How does a binder hold a surface that is greasy in one spot and charged in the next? The target is a DNA-binding protein from bacteria, and the site in question mixes leucines, a phenylalanine and prolines with lysine, glutamate and arginine. A good partner has to cover the greasy part while giving the charged and polar groups something suitable to meet. Every structure and every binding outcome below is computed, not measured in a laboratory.

The target's sequence: MLERPDLSALLKELPPFVARTFPRFKELTGYSSRTVANLDCLGQGPKKRILLGNTVAYERESLIEWLEARSRTLS

The binder is a nanobody, numbered sequentially along the chain shown. The starting design: QVQLVESGGGLVQAGGSLRLSCTASGYTGRPLIMAWYRQAPGKERELVAAINFVGMTDYADSVKGRFTISRDNTKNTVSLQMDSLKPEDTAVYYCNAWGRGYGSLTYEDFWGQGTQVTVSS

In the starting model, the binder's CDR2 residue Phe53 packs on the target's Leu10, Leu28 and Ile64. CDR1 residues Leu32 and Ile33 also cover Leu28, while CDR3 places Trp98 against the target's Phe22, Pro23 and Arg24. This is the first baseline. Each design edits the current baseline and replaces it only if it is predicted to bind better.

## Design 1: p.Phe53Trp and p.Asn96Ser

I'm tempted to drop p.Phe53Trp with p.Asn96Ser from the panel. Would that mean missing a better binder?

Prediction: Yes, keep the pair; it is expected to bind better and becomes the baseline. Phe53 in CDR2 already packs on the target's Leu10, Leu28 and Ile64. Trp53 adds Leu14 and a hydrogen bond to the backbone of Leu28, perhaps because its side chain is larger. In CDR3, Asn96 gives up a hydrogen bond to the target's Arg24, and Ser96 makes no steady contact. The edits arrive together, so neither can claim the gain.

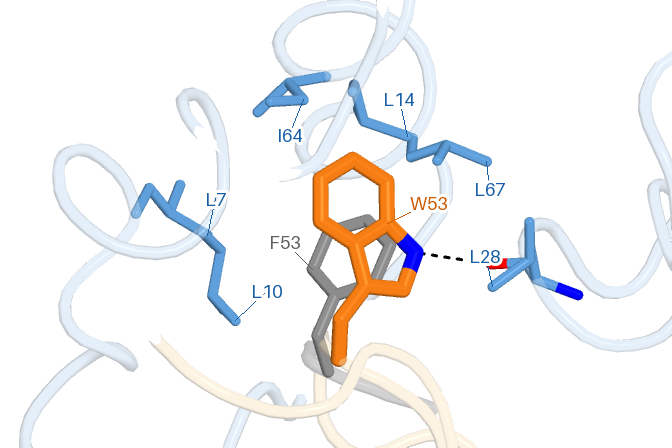
p.Phe53Trp, with the old side chain in gray, the new one in orange and target residues including Leu10, Leu14, Leu28 and Ile64 in blue. The close-ups each come from a single predicted structure, whose polar contacts are dashed; the text follows the consensus of the predictions, so the two can differ.

## Design 2: p.Ala50Ser, p.Met56Leu and p.Trp98Phe

Can you please tell me, is the variant with p.Ala50Ser, p.Met56Leu and p.Trp98Phe better, worse, or the same as the baseline?

Prediction: Worse, so the baseline stays. In CDR2, Ser50 only grazes the target's Glu27, and Leu56 swaps Met56's packing on Thr29 for light touches. In CDR3, Phe98 gains Phe22 but loses Leu28, which Trp98 had reached. The binder's Arg100 also loses its salt bridge with the target's Glu13, and that lost charge pairing may be part of the cost.

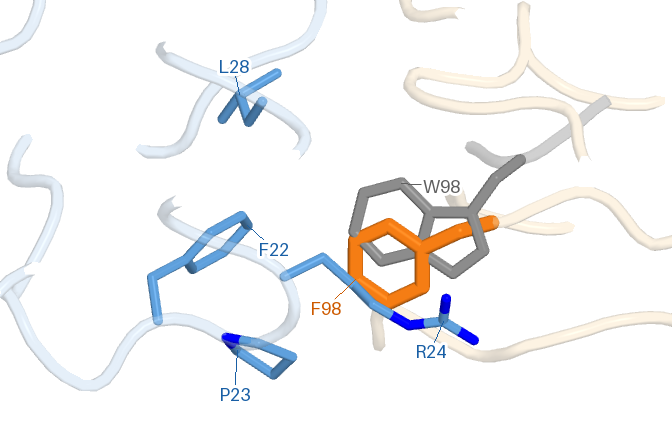
p.Trp98Phe beside the target's Phe22, Pro23, Arg24 and Leu28.

## Design 3: p.Ser96Asn

Will the target be bound less tightly after p.Ser96Asn, which restores the starting residue in CDR3?

Prediction: Yes, much less tightly, and the baseline keeps Ser96. Ser96 has no steady target contact, so nothing visible is being given up. Asn96 bonded to the target's Arg24 in the starting design, but here the model offers no trustworthy arrangement to inspect. The contacts don't explain the size of the drop.

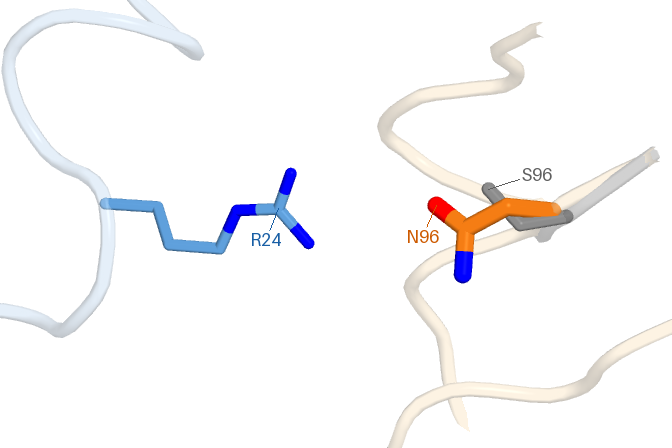
p.Ser96Asn laid onto the earlier design's pose, near the target's Arg24.

## Design 4: p.Arg30Asn, p.Ala50Ser and p.Trp98Phe

Briefly: p.Arg30Asn, p.Ala50Ser and p.Trp98Phe together, and binding?

Prediction: Impairs it, so the baseline is unchanged. Before the edits, the binder's Arg30 in CDR1 packs on the target's Leu10, Ala50 makes no steady contact, and Trp98 covers Pro23, Arg24 and Leu28. The new contacts can't be read reliably. One possible reason is that Phe98, being smaller than Trp, covers less of the target, but the three edits can't be separated.

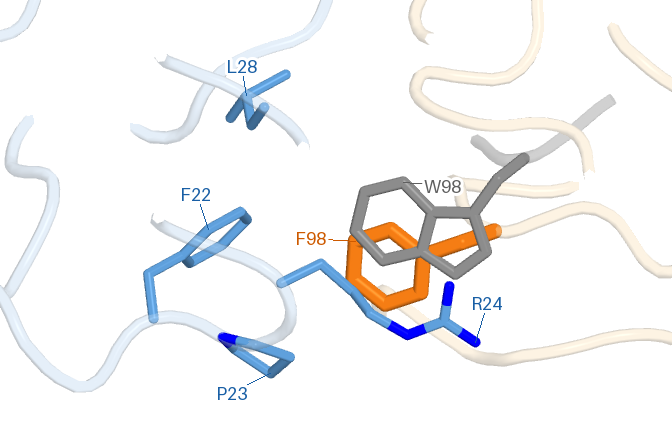
p.Trp98Phe beside the target's Phe22, Pro23, Arg24 and Leu28.

## Design 5: p.Ala50Ser, p.Trp53Leu and p.Asp58Ser

Tell me if the CDR2 trio p.Ala50Ser, p.Trp53Leu and p.Asp58Ser compromises binding.

Prediction: It doesn't; it is expected to strengthen it, and this is the new baseline. The nanobody shifts on the target. Trp53 had packed on Leu10, Leu14, Leu28 and Ile64; Leu53 settles on Ala9, Leu10 and Glu13. Its neighbor Val54 now reaches the target's Leu7 and Leu10. Ser50 grazes Glu27, and position 58 has no steady contact before or after. Leu53 is smaller but still greasy, which probably suits the shifted pose. The credit belongs to the trio.

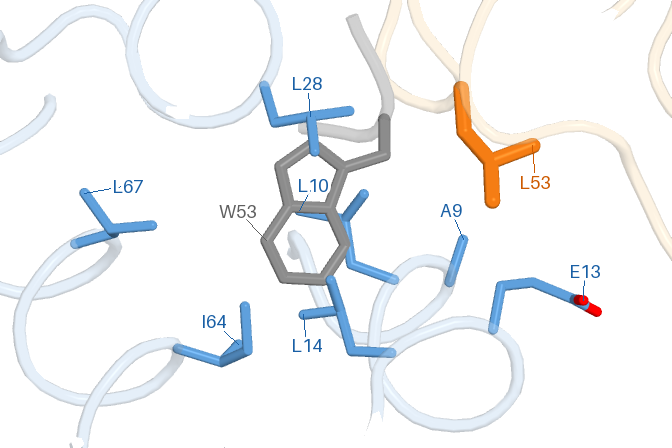
p.Trp53Leu among target residues including Ala9, Leu10, Glu13 and Leu28.

## Design 6: p.Ile33Leu, p.Asn52Met and p.Leu53Tyr

I'm tempted to drop the combination p.Ile33Leu, p.Asn52Met and p.Leu53Tyr. Would that mean missing a better binder?

Prediction: No, drop it; binding is expected to decline sharply, and the baseline holds. In that baseline, Ile33 packs on the target's Arg24, Glu27 and Leu28, Asn52 hydrogen-bonds to the backbone of Glu27 and Leu28, and Leu53 covers Ala9, Leu10 and Glu13. No dependable new pose emerges. Met52 has no side chain suited to replacing Asn52's hydrogen bonds, which may contribute.

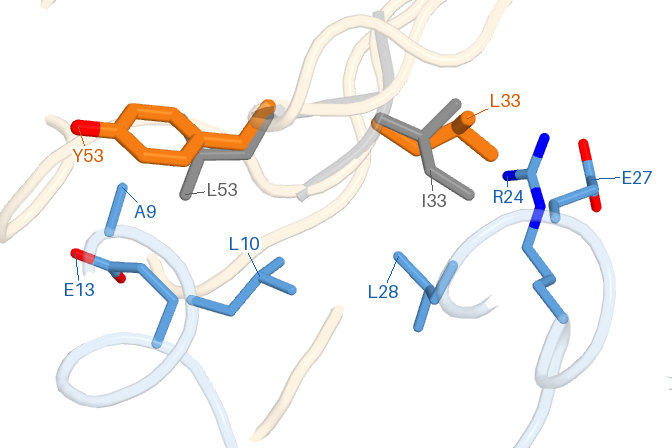
p.Leu53Tyr and p.Ile33Leu laid onto the earlier design's pose, near the target's Leu10, Glu13, Glu27 and Leu28.

## Design 7: p.Gly29Tyr, p.Leu32Trp and p.Ile33Trp

Can you please tell me, is the CDR1 variant with p.Gly29Tyr, p.Leu32Trp and p.Ile33Trp better, worse, or the same as the baseline?

Prediction: Far worse, so the baseline stays. Gly29 only brushes the target's Glu13, but Leu32 packs on Glu13, Leu14, Phe22 and Leu28, and Ile33 on Arg24, Glu27 and Leu28. Three much larger side chains probably don't fit where these sat, though the model gives no reliable pose to confirm it.

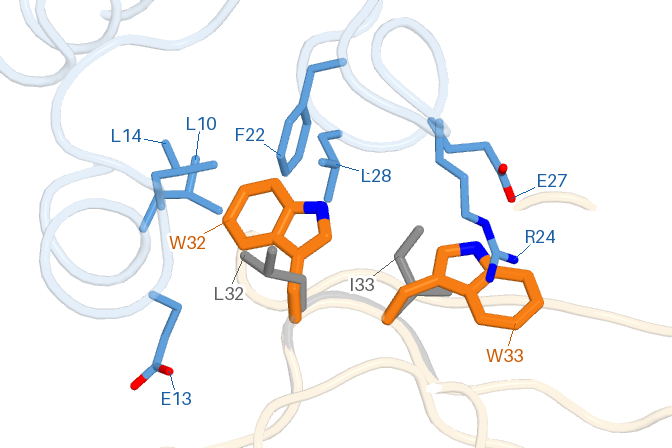
p.Leu32Trp and p.Ile33Trp laid onto the earlier design's pose, near the target's Leu14, Phe22, Arg24 and Leu28.

## Design 8: p.Met56Leu

Will the target be bound less tightly after p.Met56Leu in CDR2?

Prediction: No, about equally tightly, and the baseline keeps Met56. Met56 packs on the target's Thr29, whereas Leu56 lightly touches a spread of residues from Lys26 to Gly30. Both side chains are greasy and similar in size, which may be why the swap costs so little.

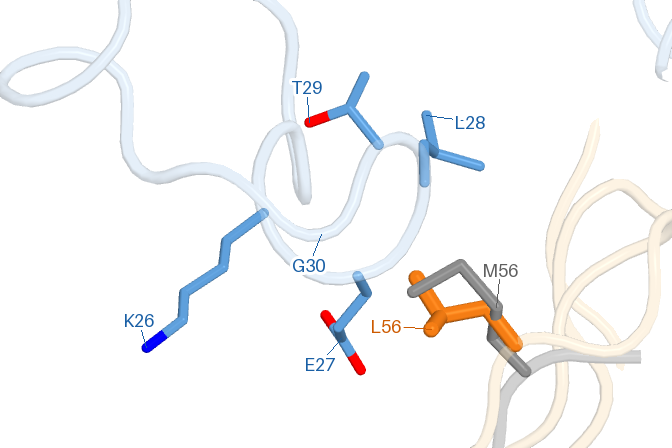
p.Met56Leu beside the target's Lys26, Glu27, Leu28, Thr29 and Gly30.

## Design 9: p.Ile33Gln, p.Arg100Gly and p.Tyr107Gly

Briefly: p.Ile33Gln, p.Arg100Gly and p.Tyr107Gly together, and binding?

Prediction: Impairs it badly, and the baseline stands. Ile33 packs on the target's Arg24, Glu27 and Leu28. In CDR3, Tyr107 packs on Pro15 and Phe22 and hydrogen-bonds to Glu13's backbone, while Arg100 makes only light contact. Glycine has no side chain to replace Tyr107's, a likely part of the loss. The new pose is too uncertain to divide the blame.

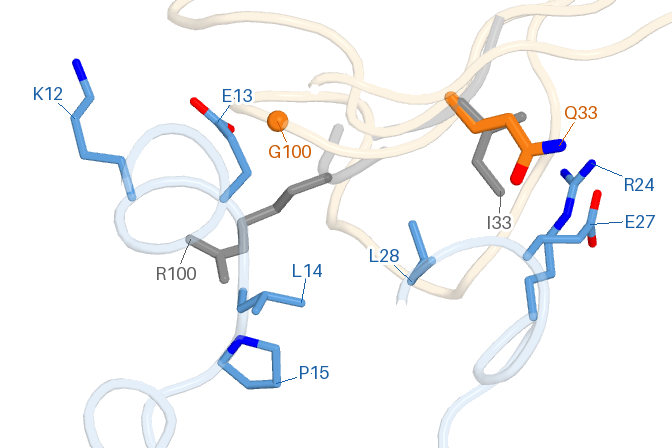
p.Ile33Gln and p.Arg100Gly laid onto the earlier design's pose, near the target's Glu13, Arg24, Glu27 and Leu28.

## Design 10: p.Arg30Gly and p.Trp98Phe

Tell me if p.Arg30Gly with p.Trp98Phe compromises binding.

Prediction: No, binding is expected to stay about the same, and the baseline is kept. The pose shifts. Arg30's backbone hydrogen bond to the target's Glu13 disappears, but Gly29's backbone makes one instead. Phe98 keeps Pro23 and Arg24 while losing Phe22. Leu53 trades Ala9 for Ile64, and Val54 lets go of Leu10. These gains and losses appear to offset one another.

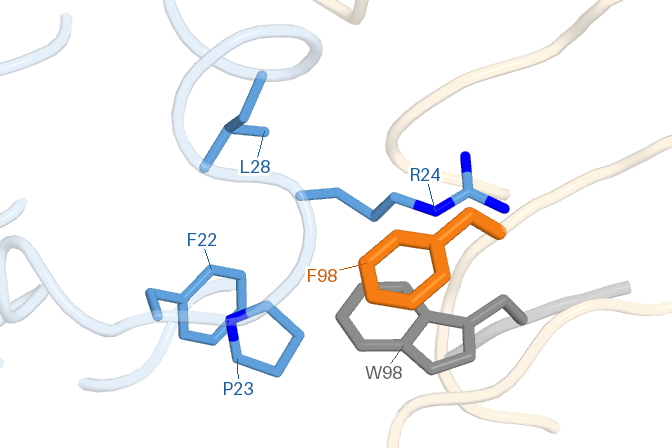
p.Trp98Phe beside the target's Phe22, Pro23, Arg24 and Leu28.

## Design 11: p.Arg30Asn

I'm tempted to drop p.Arg30Asn from the panel. Would that mean missing a better binder?

Prediction: Yes, keep it; it is expected to bind better and becomes the baseline. The edit stands alone, so the gain is its own on this background. Yet residue 30's backbone hydrogen-bonds to the target's Glu13 both before and after. Asn is shorter than Arg and uncharged, but the contacts don't show why that helps.

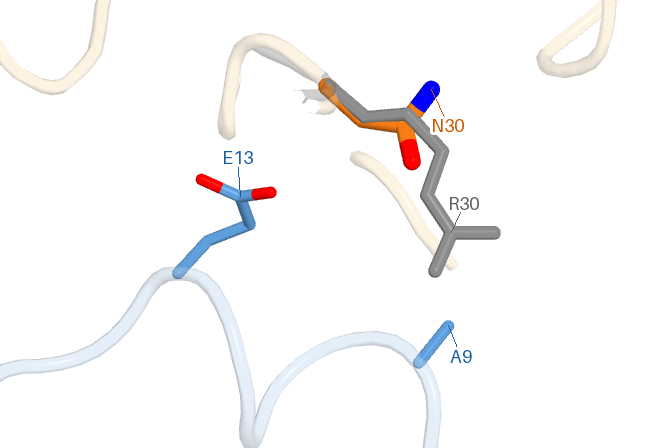
p.Arg30Asn beside the target's Ala9 and Glu13.

## Design 12: p.Gly29Tyr, p.Trp98Tyr and p.Tyr107Val

Can you please tell me, is the variant with p.Gly29Tyr, p.Trp98Tyr and p.Tyr107Val better, worse, or the same as the baseline?

Prediction: Far worse, so the baseline remains. Trp98 packs on the target's Phe22, Pro23 and Arg24, and Tyr107 packs on Pro15 and Phe22 while bonding to Glu13's backbone. Val107's side chain can't form that hydrogen bond, which probably hurts. Without a credible new pose, the edits can't be weighed separately.

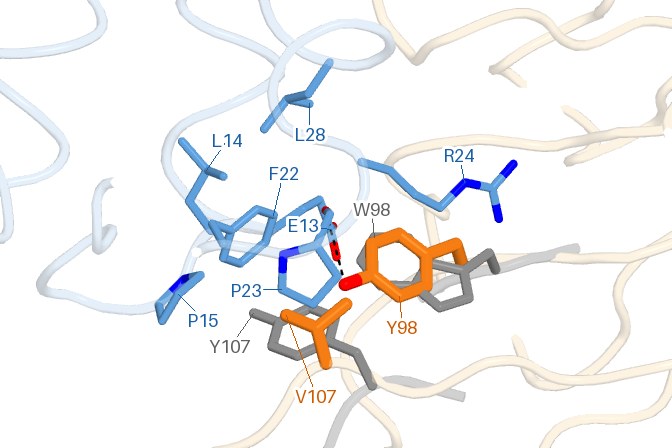
p.Trp98Tyr and p.Tyr107Val near the target's Glu13, Pro15, Phe22, Pro23 and Arg24.

## Design 13: p.Ser96Asn

Will the target be bound less tightly after p.Ser96Asn, now tried on the newer baseline?

Prediction: No, about equally tightly, and the baseline keeps Ser96. Asn96 hydrogen-bonds to the target's Arg24, as does the binder's framework residue Tyr37. Two added polar contacts bring no clear predicted gain, and the contacts don't say why. The same edit fared far worse in Design 3, so its effect depends on the surrounding design.

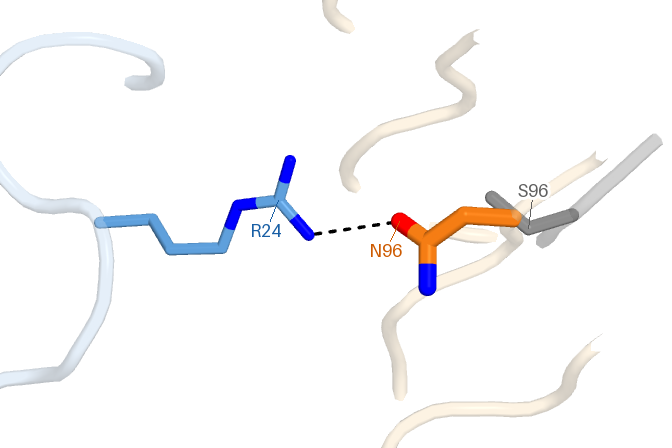
p.Ser96Asn beside the target's Arg24.

## Design 14: p.Asn30Arg, p.Ile33Leu and p.Asn52Tyr

Briefly: p.Asn30Arg, p.Ile33Leu and p.Asn52Tyr together, and binding?

Prediction: Impairs it severely, leaving the baseline in place. Asn52's side chain hydrogen-bonds to the backbone of the target's Glu27 and Leu28, and Ile33 packs beside it on Arg24, Glu27 and Leu28. Tyr52 is much bulkier than Asn and may not fit there. With three edits and no reliable pose, that remains a guess.

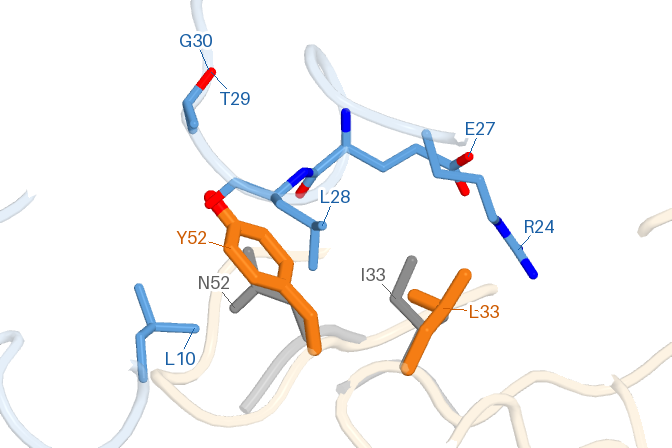
p.Asn52Tyr and p.Ile33Leu laid onto the earlier design's pose, near the target's Arg24, Glu27 and Leu28.

## Design 15: p.Trp98Tyr and p.Tyr102Arg

Tell me if the CDR3 pair p.Trp98Tyr and p.Tyr102Arg compromises binding.

Prediction: Yes, binding is expected to be compromised, and the baseline stays. Tyr98 still packs on the target's Phe22, Pro23 and Arg24, just as Trp98 does. Position 102 has no steady target contact with either residue. The contacts leave this result unexplained.

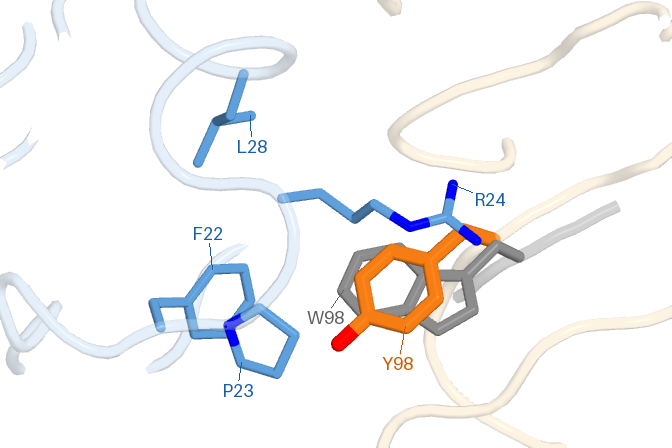
p.Trp98Tyr beside the target's Phe22, Pro23, Arg24 and Leu28.

## Design 16: p.Asn30Thr and p.Leu53Gln

I'm tempted to drop p.Asn30Thr with p.Leu53Gln. Would that mean missing a better binder?

Prediction: No, drop it; binding is expected to fall steeply, and the baseline is retained. Thr30 keeps the backbone hydrogen bond to the target's Glu13. Gln53 bonds to Ala9's backbone but packs only on Leu10, where Leu53 also covered Ala9 and Glu13. The binder's Leu32 loses Phe22 too. A polar Gln is probably a poor substitute for Leu on this greasy patch, though Thr30 may share the blame.

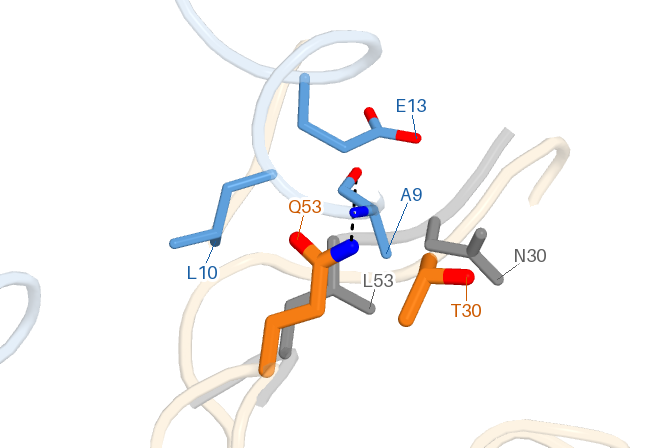
p.Leu53Gln and p.Asn30Thr beside the target's Ala9, Leu10 and Glu13.

## Design 17: p.Met56Leu, p.Ser96Asn and p.Trp98Phe

Can you please tell me, is the variant with p.Met56Leu, p.Ser96Asn and p.Trp98Phe better, worse, or the same as the baseline?

Prediction: Better, and it becomes the baseline. Asn96 hydrogen-bonds to the target's Arg24. Phe98 still packs on Phe22 and Pro23 but no longer on Arg24, while Leu56 makes only light contacts around Leu28. Perhaps Asn96's polar contact makes up for Phe98's lost one. The gain belongs to the combination: p.Met56Leu and p.Ser96Asn each looked neutral alone on recent baselines.

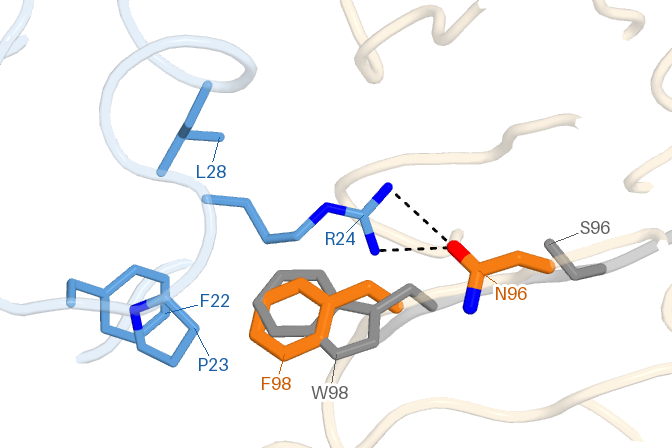
p.Trp98Phe and p.Ser96Asn beside the target's Phe22, Pro23, Arg24 and Leu28.

## Design 18: p.Ser50Glu

Will the target be bound less tightly after p.Ser50Glu in CDR2?

Prediction: Yes, far less tightly, so the baseline keeps Ser50. Ser50 hydrogen-bonds to the target's Glu27. Glu50 would bring a second negative charge close to that one, and repulsion is the likely problem, although the new pose is not reliable.

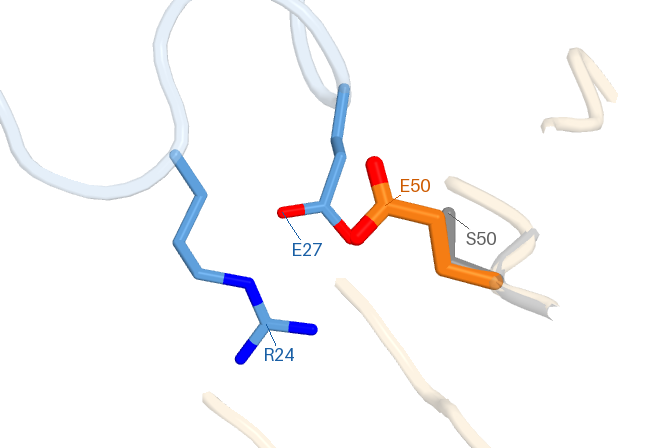
p.Ser50Glu laid onto the earlier design's pose, near the target's Arg24 and Glu27.

## The best design and what the target wants

The overall best is Design 17, predicted to bind far better than the starting design. Its sequence: QVQLVESGGGLVQAGGSLRLSCTASGYTGNPLIMAWYRQAPGKERELVASINLVGLTSYADSVKGRFTISRDNTKNTVSLQMDSLKPEDTAVYYCNAFGRGYGSLTYEDFWGQGTQVTVSS

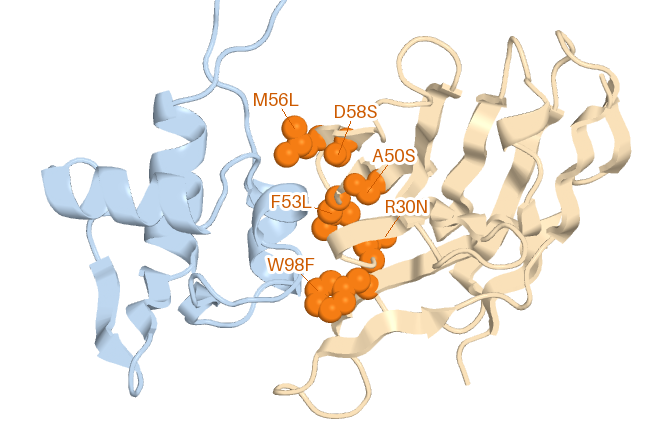
The whole final complex, with the target in pale blue, the binder in pale orange, and side chains that differ from the start as orange spheres.

The predictions favor a compact greasy side chain at binder position 53, where Leu meets the target's Ala9, Leu10 and Glu13. Trp served an earlier pose, while Tyr and Gln appeared only in combinations that fared badly. Leu32 and Ile33 extend this greasy contact, and every combination that altered Ile33 was predicted to be far worse, though none tested it alone.

Around that core, the interface relies on well-placed polar groups. Asn52 bonds to the backbone of the target's Leu28, and Tyr107 bonds to that of Glu13 while packing on Pro15 and Phe22. Replacements at either position came only within failing groups, so keeping both is the cautious choice. Asp109, never varied, forms a salt bridge with the target's Arg24. Asn96 can bond to that same arginine, but its value depends on context. Position 98 calls for an aromatic: Trp and Phe both appear in strong designs, while Tyr appears only in weaker ones.

Position 50 favors something small and uncharged, and the clearest warning is against placing a negative charge there, beside the target's Glu27. At position 30, Asn is favored over Arg on the background where the two were compared directly. Large aromatics in CDR1 also look risky, though they were tried only in groups.